Nanobody design against a Roseobacteraceae vancomycin high temperature exclusion protein

The target was the vancomycin high temperature exclusion protein from Roseobacteraceae, or possibly one domain of it, and the binder was a nanobody.

Target sequence: MKDAVNHGPVALVLGAAVWQGGRASPSLRRRAGHAAQLWLDGKVRAIVVSGGVGLHPPSEAQVMAAICIEAGVPEGAVFREEQATNTWENIERSRALLERIGAREVVIVTDGYHAPRARMMARRMGLEARSDCPRRDYPLTWGMVKLRLREAMAYLYTWSRGFTG

Starting nanobody: QVKLEESGGGSVQAGGSLRLSCAASGHISSDAVMGWFRQVPGKEREGVARIVLSTGRTWYADSVRDRFTISQDNAKNTVYLQMNSLKLEDTAIYYCTLIEFVNPETASILFVWGQGTQVTVSS

The predicted pose of the binder on its target:
């Protein structure tokens, strides 16, 4: 059986913190690792990693790309967007890369608590988007509760006012 | 046109071993990815193992890690899947796969499937 996949979905991986010394935060590592697994499983044909420099260099996109390549994804399947500073920009600035590689369906890879807002933003920009997120495999901490509350508030704000990032 | 020729399947008792082979005929690029998927009847295909031919970098599904080993013979464009400590749940049709980049600028790929070979593990 032969099957050629020229127009399959493309993963868009939203960045997360890079820690001091260029180390990936656990969130960044989970997102990049999950996207790599999607590619290795044949569920996406390419991976766009998006995120600029936060508190510590290098860019989130560079760190995620390295994680994907280390996991076995060929370099030619990984595309970098390195200027974004927020979720809206992750998606907006990646549109040119997505268009260039002919992406019609985008699979957003982020943490599950963040996915609804990311999907809402992508759809408002006219993208055919769904999400596929890494499973939560860490204990619920006070920090995670704060993140969920912040995301719920950000979602409501984004919903009520359109895009503000 | 690239063709995949699989061999090595069959029946074995639990705890036993089998070695699958997959030879790619025709020209393939050095950055191609070869590997194996499997399918239990009534379920979706799942990835088992992959290898990037240019680097030798490997990936394994969690269910087979430490029991299966994928390897390559670059001179023969052939990959092997050594399956040790086989379990009843490893019973499936195993498909060799090849991914080749046709146009790196657009990430267009050619995804080729073998015909499949049956692996049956009995108690």
């Amino acid at each position: 059986m032969k099957d050629a996949v020229n127009h399959g979905p493309v993963a868009l991986v939203l960045g997360a913190a890079v820690w001091q010394g260029g180390r990936a935060s656990p969130s960044l590592r989970r997102r990049a690792g999950h996207a790599a697994q999607l590619w290795l499983d044949g569920k996406v044909r390419a991976i766009v990693v998006s995120g600029g420099v936060g508190l510590h260099p290098p860019s989130e996109a560079q760190v995620m790309a390295a994680i994907c390549i280390e996991a076995g994804v060929p370099e030619g399947a990984v595309f970098r967007e390195e200027q974004a500073t927020n979720t809206w920009e992750n998606i907006e600035r990646s549109r040119a890369l997505l268009e260039r590689i002919g992406a019609r369906e985008v699979v957003i890879v982020t943490d599950g608590y963040h996915a609804p807002r990311a999907r809402m933003m992508a759809r408002r920009m006219g993208l055919e988007a769904r999400s596929d997120c890494p499973r939560r495999d860490y204990p619920l901490t006070w920090g995670m509760v704060k993140l969920r509350l912040r995301e719920a508030m950000a979602y409501l704000y984004t919903w009520s006012r359109g895009f503000t990032g | 046109q690239v063709k995949l020729e699989e061999s090595g399947g069959g029946s074995v008792q639990a705890g036993g071993s089998l070695r699958l082979s997959c030879a790619a005929s025709g020209h393939i690029s050095s950055d191609a990815v070869m590997g194996w998927f499997r399918q239990v009847p009534g379920k979706e295909r799942e990835g088992v193992a992959r290898i990037v031919l240019s680097t030798g970098r490997t990936w394994y599904a969690d269910s087979v890690r430490d029991r299966f080993t994928i390897s390559q013979d670059n001179a023969k464009n052939t990959v092997y899947l050594q399956m040790n400590s086989l379990k009843l749940e490893d019973t499936a049709i195993y498909y060799c796969t090849l991914i080749e980049f046709v146009n790196p600028e657009t990430a267009s790929i050619l995804f080729v499937w073998g015909q499949g070979t049956q692996v049956t593990v009995s108690s």

The site comprised the target's N-terminal residues M1 to N6, the helix and loop running from Q37 to R45, the stretch from E70 to A77, and nearby A46, F79 and I101. Numbering is sequential along each chain, with no antibody scheme applied. All structures and rankings here were computed, and none was measured in a laboratory. Each step made substitutions in the current lead, the best nanobody so far, and was compared with it. The first lead was the starting design, which could not be placed on the target with confidence.

Step 1. S29F/D31N/F111H ranked far higher and became the current lead. The nanobody now had a defined pose, yet F29 and N31 in CDR1 made no lasting target contact, and H111 in CDR3 only grazed the target's M1, D41 and G42. The contacts did not explain the gain, and no single substitution could be credited.

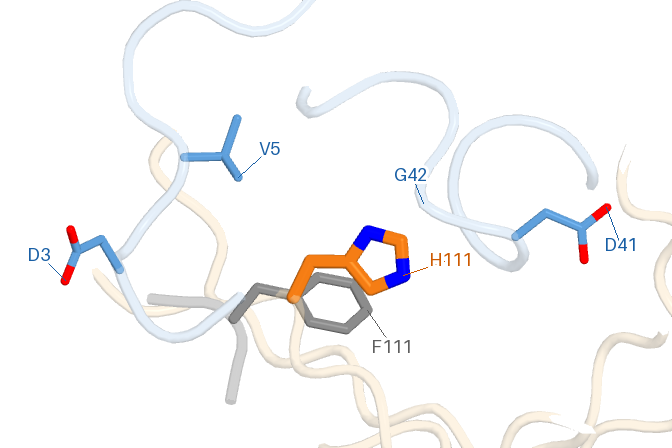
F111H near the target's D3, V5, D41 and G42, with the old side chain in gray, the new one in orange and target residues in blue. Here and below, any dashes link polar atoms that lie close in one sampled model; the text follows the consensus of the predictions, so the two can differ.

Step 2. A107Q, in CDR3, ranked far lower. A107 had lain against the target's F79 and I101, with a backbone hydrogen bond to target R45. With glutamine, no reliable pose emerged. A long polar side chain probably fitted poorly where a methyl group had met nonpolar residues.

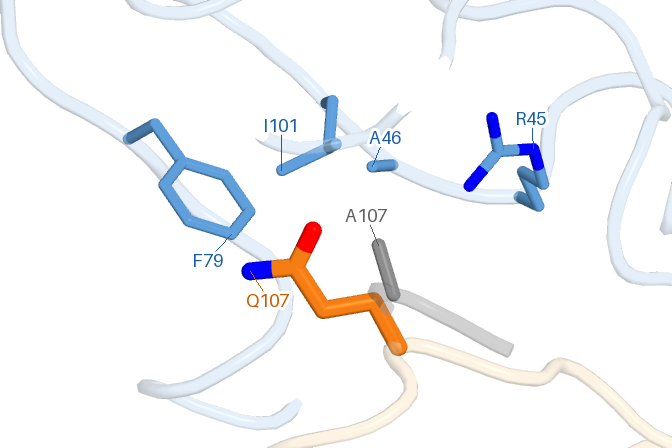
A107Q laid onto the earlier design's pose, beside the target's R45, A46, F79 and I101.

Step 3. The CDR3 pair T106S/S108N ranked lower. S106 kept the backbone hydrogen bond to target R45, and N108 rested on target V5, where serine had only brushed V5 and N6. However, the binder's A107, between the two, lost its own backbone bond to R45. That loss may have been the cost, though either substitution could have caused it.

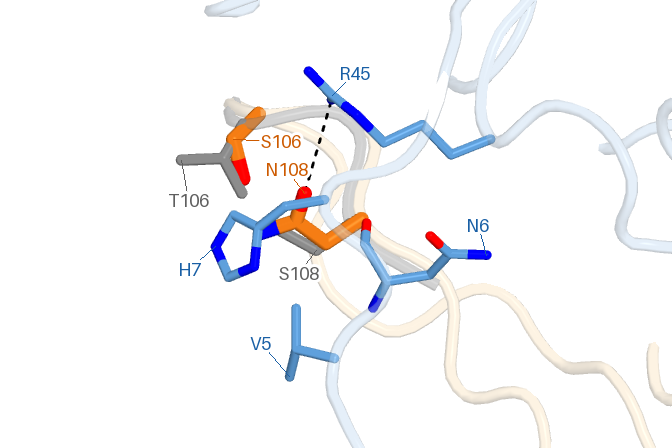
T106S/S108N with the target's V5, N6, H7 and R45.

Step 4. F101L, also in CDR3, ranked far higher and was carried forward. Phenylalanine had contacted the target's W39, P74, G76 and A77, and leucine kept all but W39. The binder's N31 gained contact with target P74, while its W113 left target M1. The smaller side chain may have seated better on this surface of short residues, letting CDR1 approach.

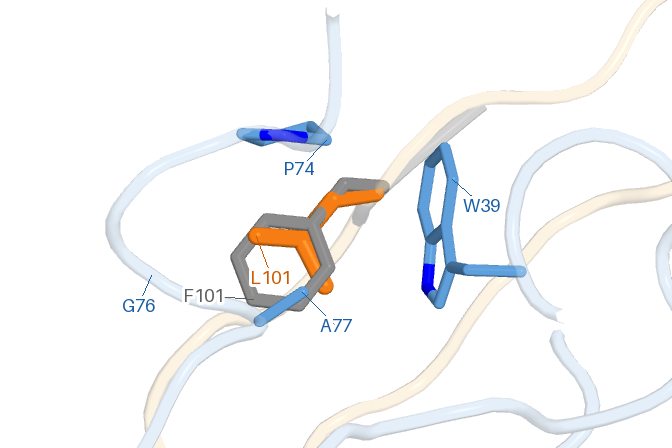
F101L against the target's W39, P74, G76 and A77.

Step 5. With I109L, the design ranked lower. Both CDR3 residues made a main-chain hydrogen bond with target V5 and lay against target W39 and R45, and the binder's I99 even gained contact with target D41. The contacts offered no explanation. Isoleucine, branched close to the backbone, may have better supported an extended conformation alongside V5.

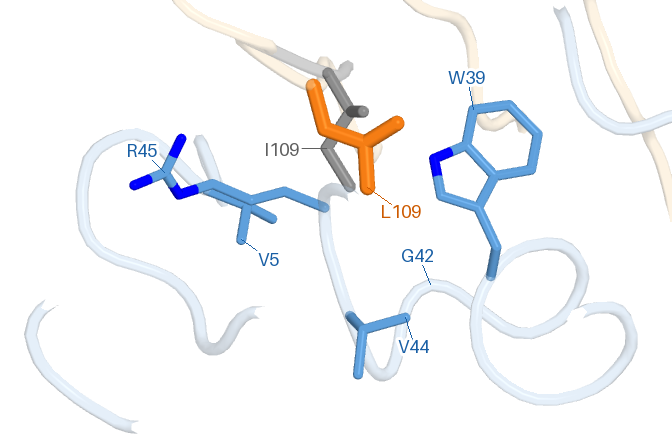
I109L among the target's V5, W39, G42, V44 and R45.

Step 6. I99L ranked about level with the current lead, which was retained. Isoleucine at this CDR3 position had touched target W39, and leucine reached L40 and G42 as well. Either aliphatic shape appeared acceptable, and the wider contact brought no advantage.

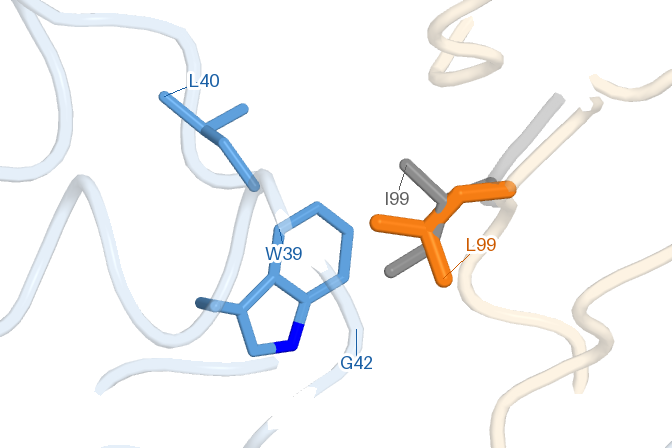
I99L beside the target's W39, L40 and G42.

Step 7. A107T/I109L ranked far lower. T107 still hydrogen-bonded to target R45 and touched A46 as well as F79, while L109 kept the old contacts and added target G42. Elsewhere, the binder's I99 gained target D41 and its L110 gained D3, but H111 lost G42. The drop exceeded that for I109L alone, suggesting that threonine added a penalty. As with glutamine, a larger, more polar residue seemed unwelcome at 107.

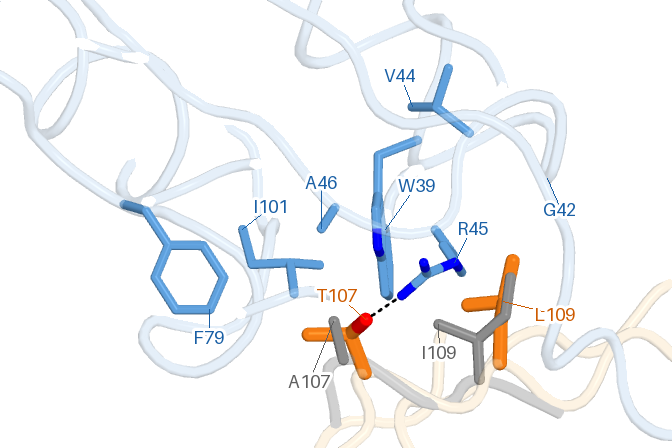
A107T/I109L with the target's W39, R45, A46, F79 and I101.

Step 8. W59F/L110P ranked far lower, and the pose became uncertain. W59 in CDR2 had only skimmed target Q37, and L110 in CDR3 had made no persistent contact. Proline restricts the backbone and could have distorted the loop next to I109's bond with target V5, but its effect was not separated from that of W59F.

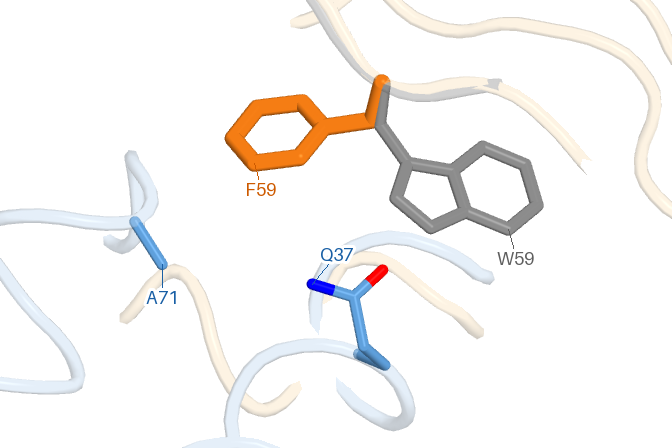
W59F laid onto the earlier design's pose, near the target's Q37 and A71.

Step 9. P104N produced a design that ranked far lower. The CDR3 proline had sat against target G76, whereas asparagine met target Q37 in a different pose. Proline's rigid ring probably helped hold the loop in the shape that fitted the site.

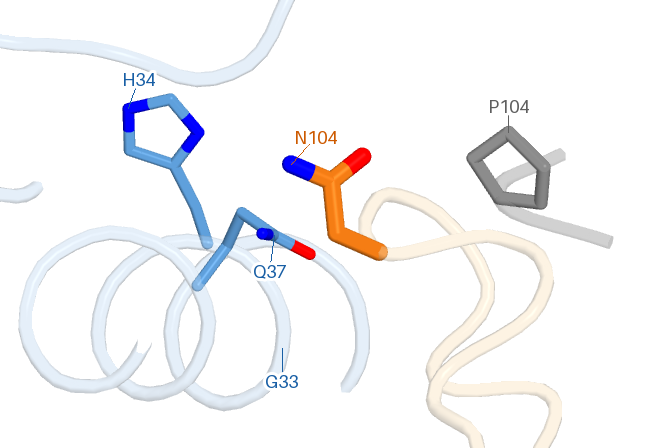
P104N near the target's G33, H34 and Q37, with the old binder laid onto the new pose.

Step 10. L110N/H111F ranked higher and became the current lead. N110 lightly touched the target's K2, D3 and A4, where leucine had held no contact. F111, a return to the starting residue, covered target D41 as well as the G42 that histidine had reached. A polar residue by the charged N-terminus and a broader ring over the helix end were both plausible gains, but neither was tested alone.

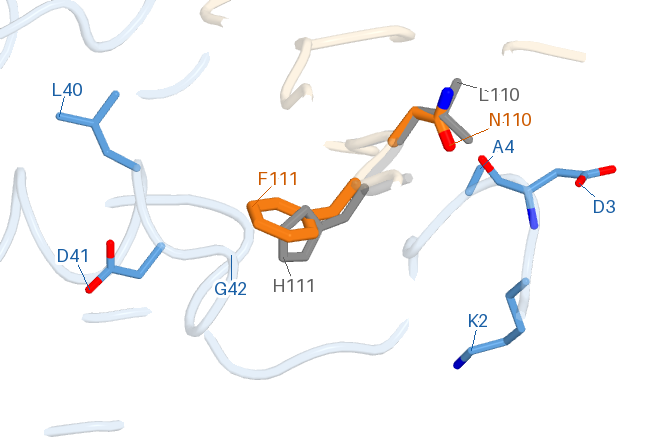
L110N/H111F with the target's K2, D3, A4, L40, D41 and G42.

Step 11. L101M/F111G ranked far lower. M101 kept the target's G76 and A77 but lost P74, and G111 gave up D41 and G42 for faint contact with K2 and D3. The binder's R57 gained target A71, but its R50 lost a hydrogen bond to Q37 and its S108 left N6. Both substitutions removed packing, so either or both could have loosened the interface.

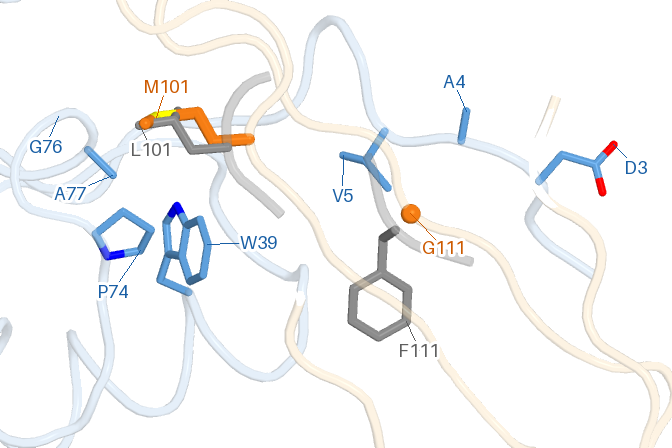
L101M/F111G with the target's D3, A4, V5, W39, P74, G76 and A77.

Step 12. V33Y, in CDR1, ranked far lower. Valine had made a compact hydrophobic contact with target L40, and the tyrosine variant could not be docked with confidence. The ring was probably too bulky for that space.

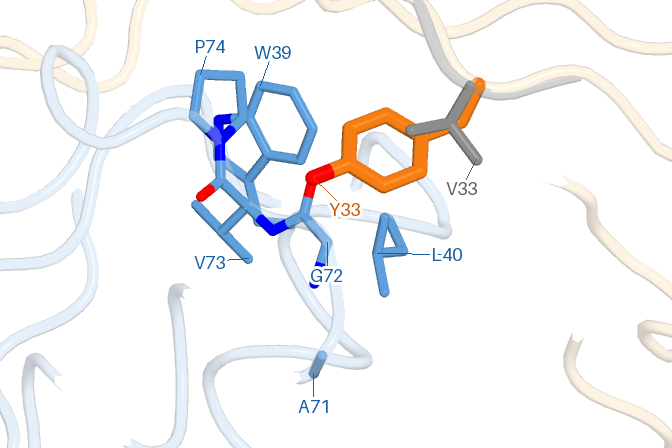
V33Y laid onto the earlier design's pose, near the target's W39, L40 and P74.

Step 13. V33I/R50E/L101I ranked far lower and left no dependable pose. R50 in CDR2 had formed a salt bridge with target D41, hydrogen-bonded to Q37 and leaned on L40. Glutamate would face D41 with a like charge, making it the chief suspect. Still, the isoleucines could have disturbed the contacts of V33 with target L40 and of L101 with target P74, G76 and A77.

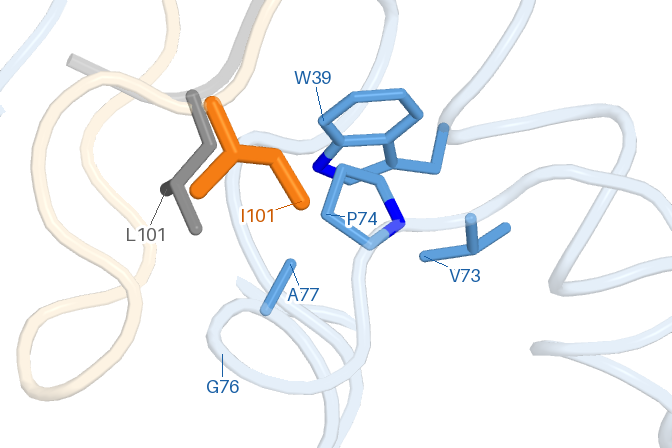
L101I laid onto the earlier design's pose, beside the target's W39, P74, G76 and A77.

Step 14. The combination R50I/I99V/S108Q ranked far lower, with no settled placement. Isoleucine could not supply arginine's polar bonds to target Q37 and D41. Valine shortened the side chain that had met target W39 and L40, and glutamine lengthened the one against N6. Their separate costs remained unknown.

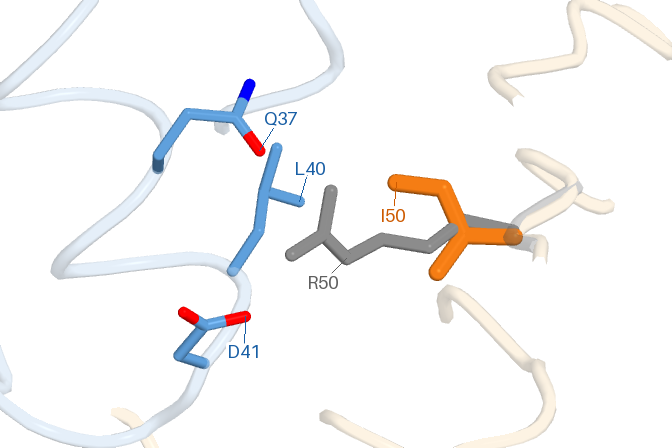
R50I laid onto the earlier design's pose, facing the target's Q37, L40 and D41.

Step 15. I99R ranked far lower. Arginine kept contact with target W39 and L40, reached G42 and hydrogen-bonded to the W39 backbone, while the binder's R57 gained target A71. However, the binder's S108, I109 and F111 lost target N6, W39 and D41, respectively. Since leucine had been tolerated, the long charged side chain probably unsettled its CDR3 neighbors.

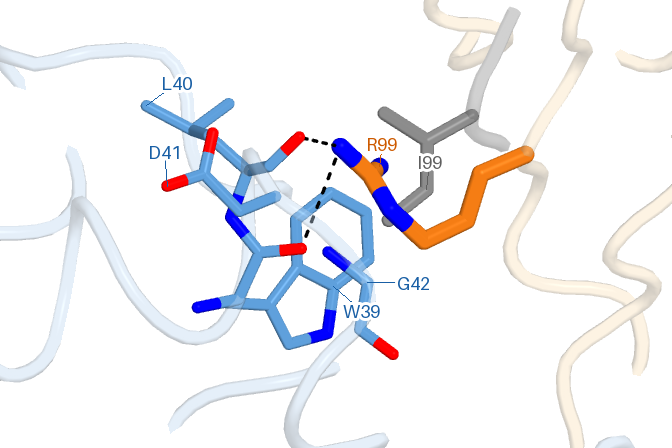
I99R against the target's W39, L40, D41 and G42.

Step 16. R50I/T106D ranked far lower, and its position on the target was unresolved. It removed R50's bonds to target Q37 and D41 and put a charge on residue 106, whose backbone had bonded to target R45. Every variant lacking R50 had lost its pose, which pointed to an important role, although each carried other substitutions.

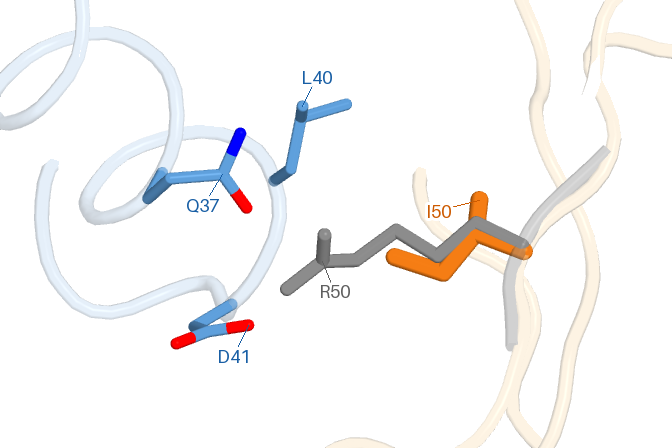
R50I laid onto the earlier design's pose, with the target's Q37, L40 and D41.

Step 17. F111Y ranked lower. Tyrosine kept phenylalanine's contacts with target D41 and G42 and added a hydrogen bond to the D41 backbone. The contacts alone did not account for the decline, but the new bond may not have repaid the cost of taking a hydroxyl out of water.

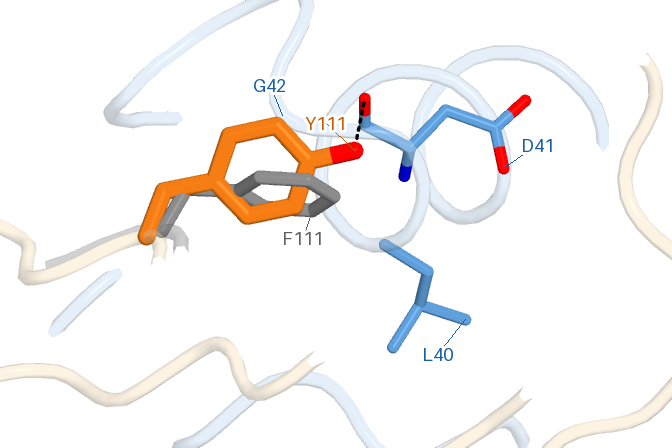
F111Y beside the target's L40, D41 and G42.

The best design overall came from step 10. It differed from the start by S29F/D31N/F101L/L110N, ranked far higher and had a confidently predicted interface.

Final nanobody: QVKLEESGGGSVQAGGSLRLSCAASGHIFSNAVMGWFRQVPGKEREGVARIVLSTGRTWYADSVRDRFTISQDNAKNTVYLQMNSLKLEDTAIYYCTLIELVNPETASINFVWGQGTQVTVSS

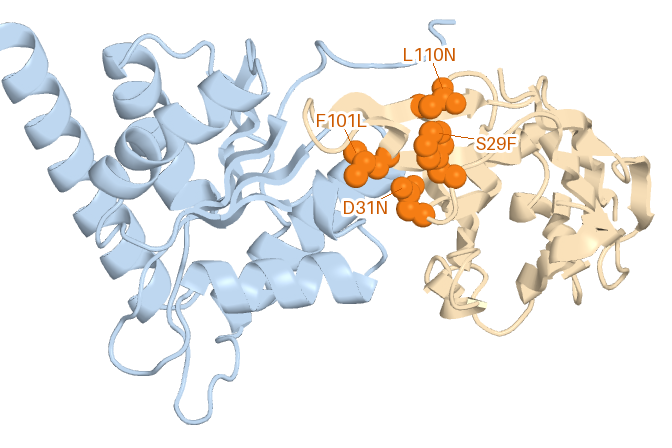
The whole final complex, with the target in pale blue, the binder in pale orange and side chains that differ from the start as orange spheres.

The predictions favored a binder whose CDR3 gripped the target through its backbone, with T106 and A107 bonded to target R45 and I109 to target V5. Around those bonds they favored closely fitted nonpolar side chains: alanine at 107 against target F79, isoleucine at 109 against W39 and R45, isoleucine or leucine at 99 against W39 and L40, leucine at 101 over P74, G76 and A77, and phenylalanine at 111 over D41 and G42. Proline at 104 appeared to maintain the loop's shape.

Outside CDR3, the modelled interface paired the binder's V33 with target L40 and its R50 with target Q37 and D41, so a small hydrophobe and a positive charge seemed worth keeping there. Further contacts, not tested individually, joined the binder's N31 to target P74, R57 to E70, and the framework residues F37 and W113 to D41 and M1.

The predictions disfavored bulk at binder position 33, larger polar residues at 107, arginine at 99, leucine at 109, tyrosine at 111, asparagine in place of P104 and, less certainly, any loss of R50. An added contact or hydrogen bond was often not enough to raise a design's rank, and preserving the fit of the whole CDR3 loop appeared to matter more.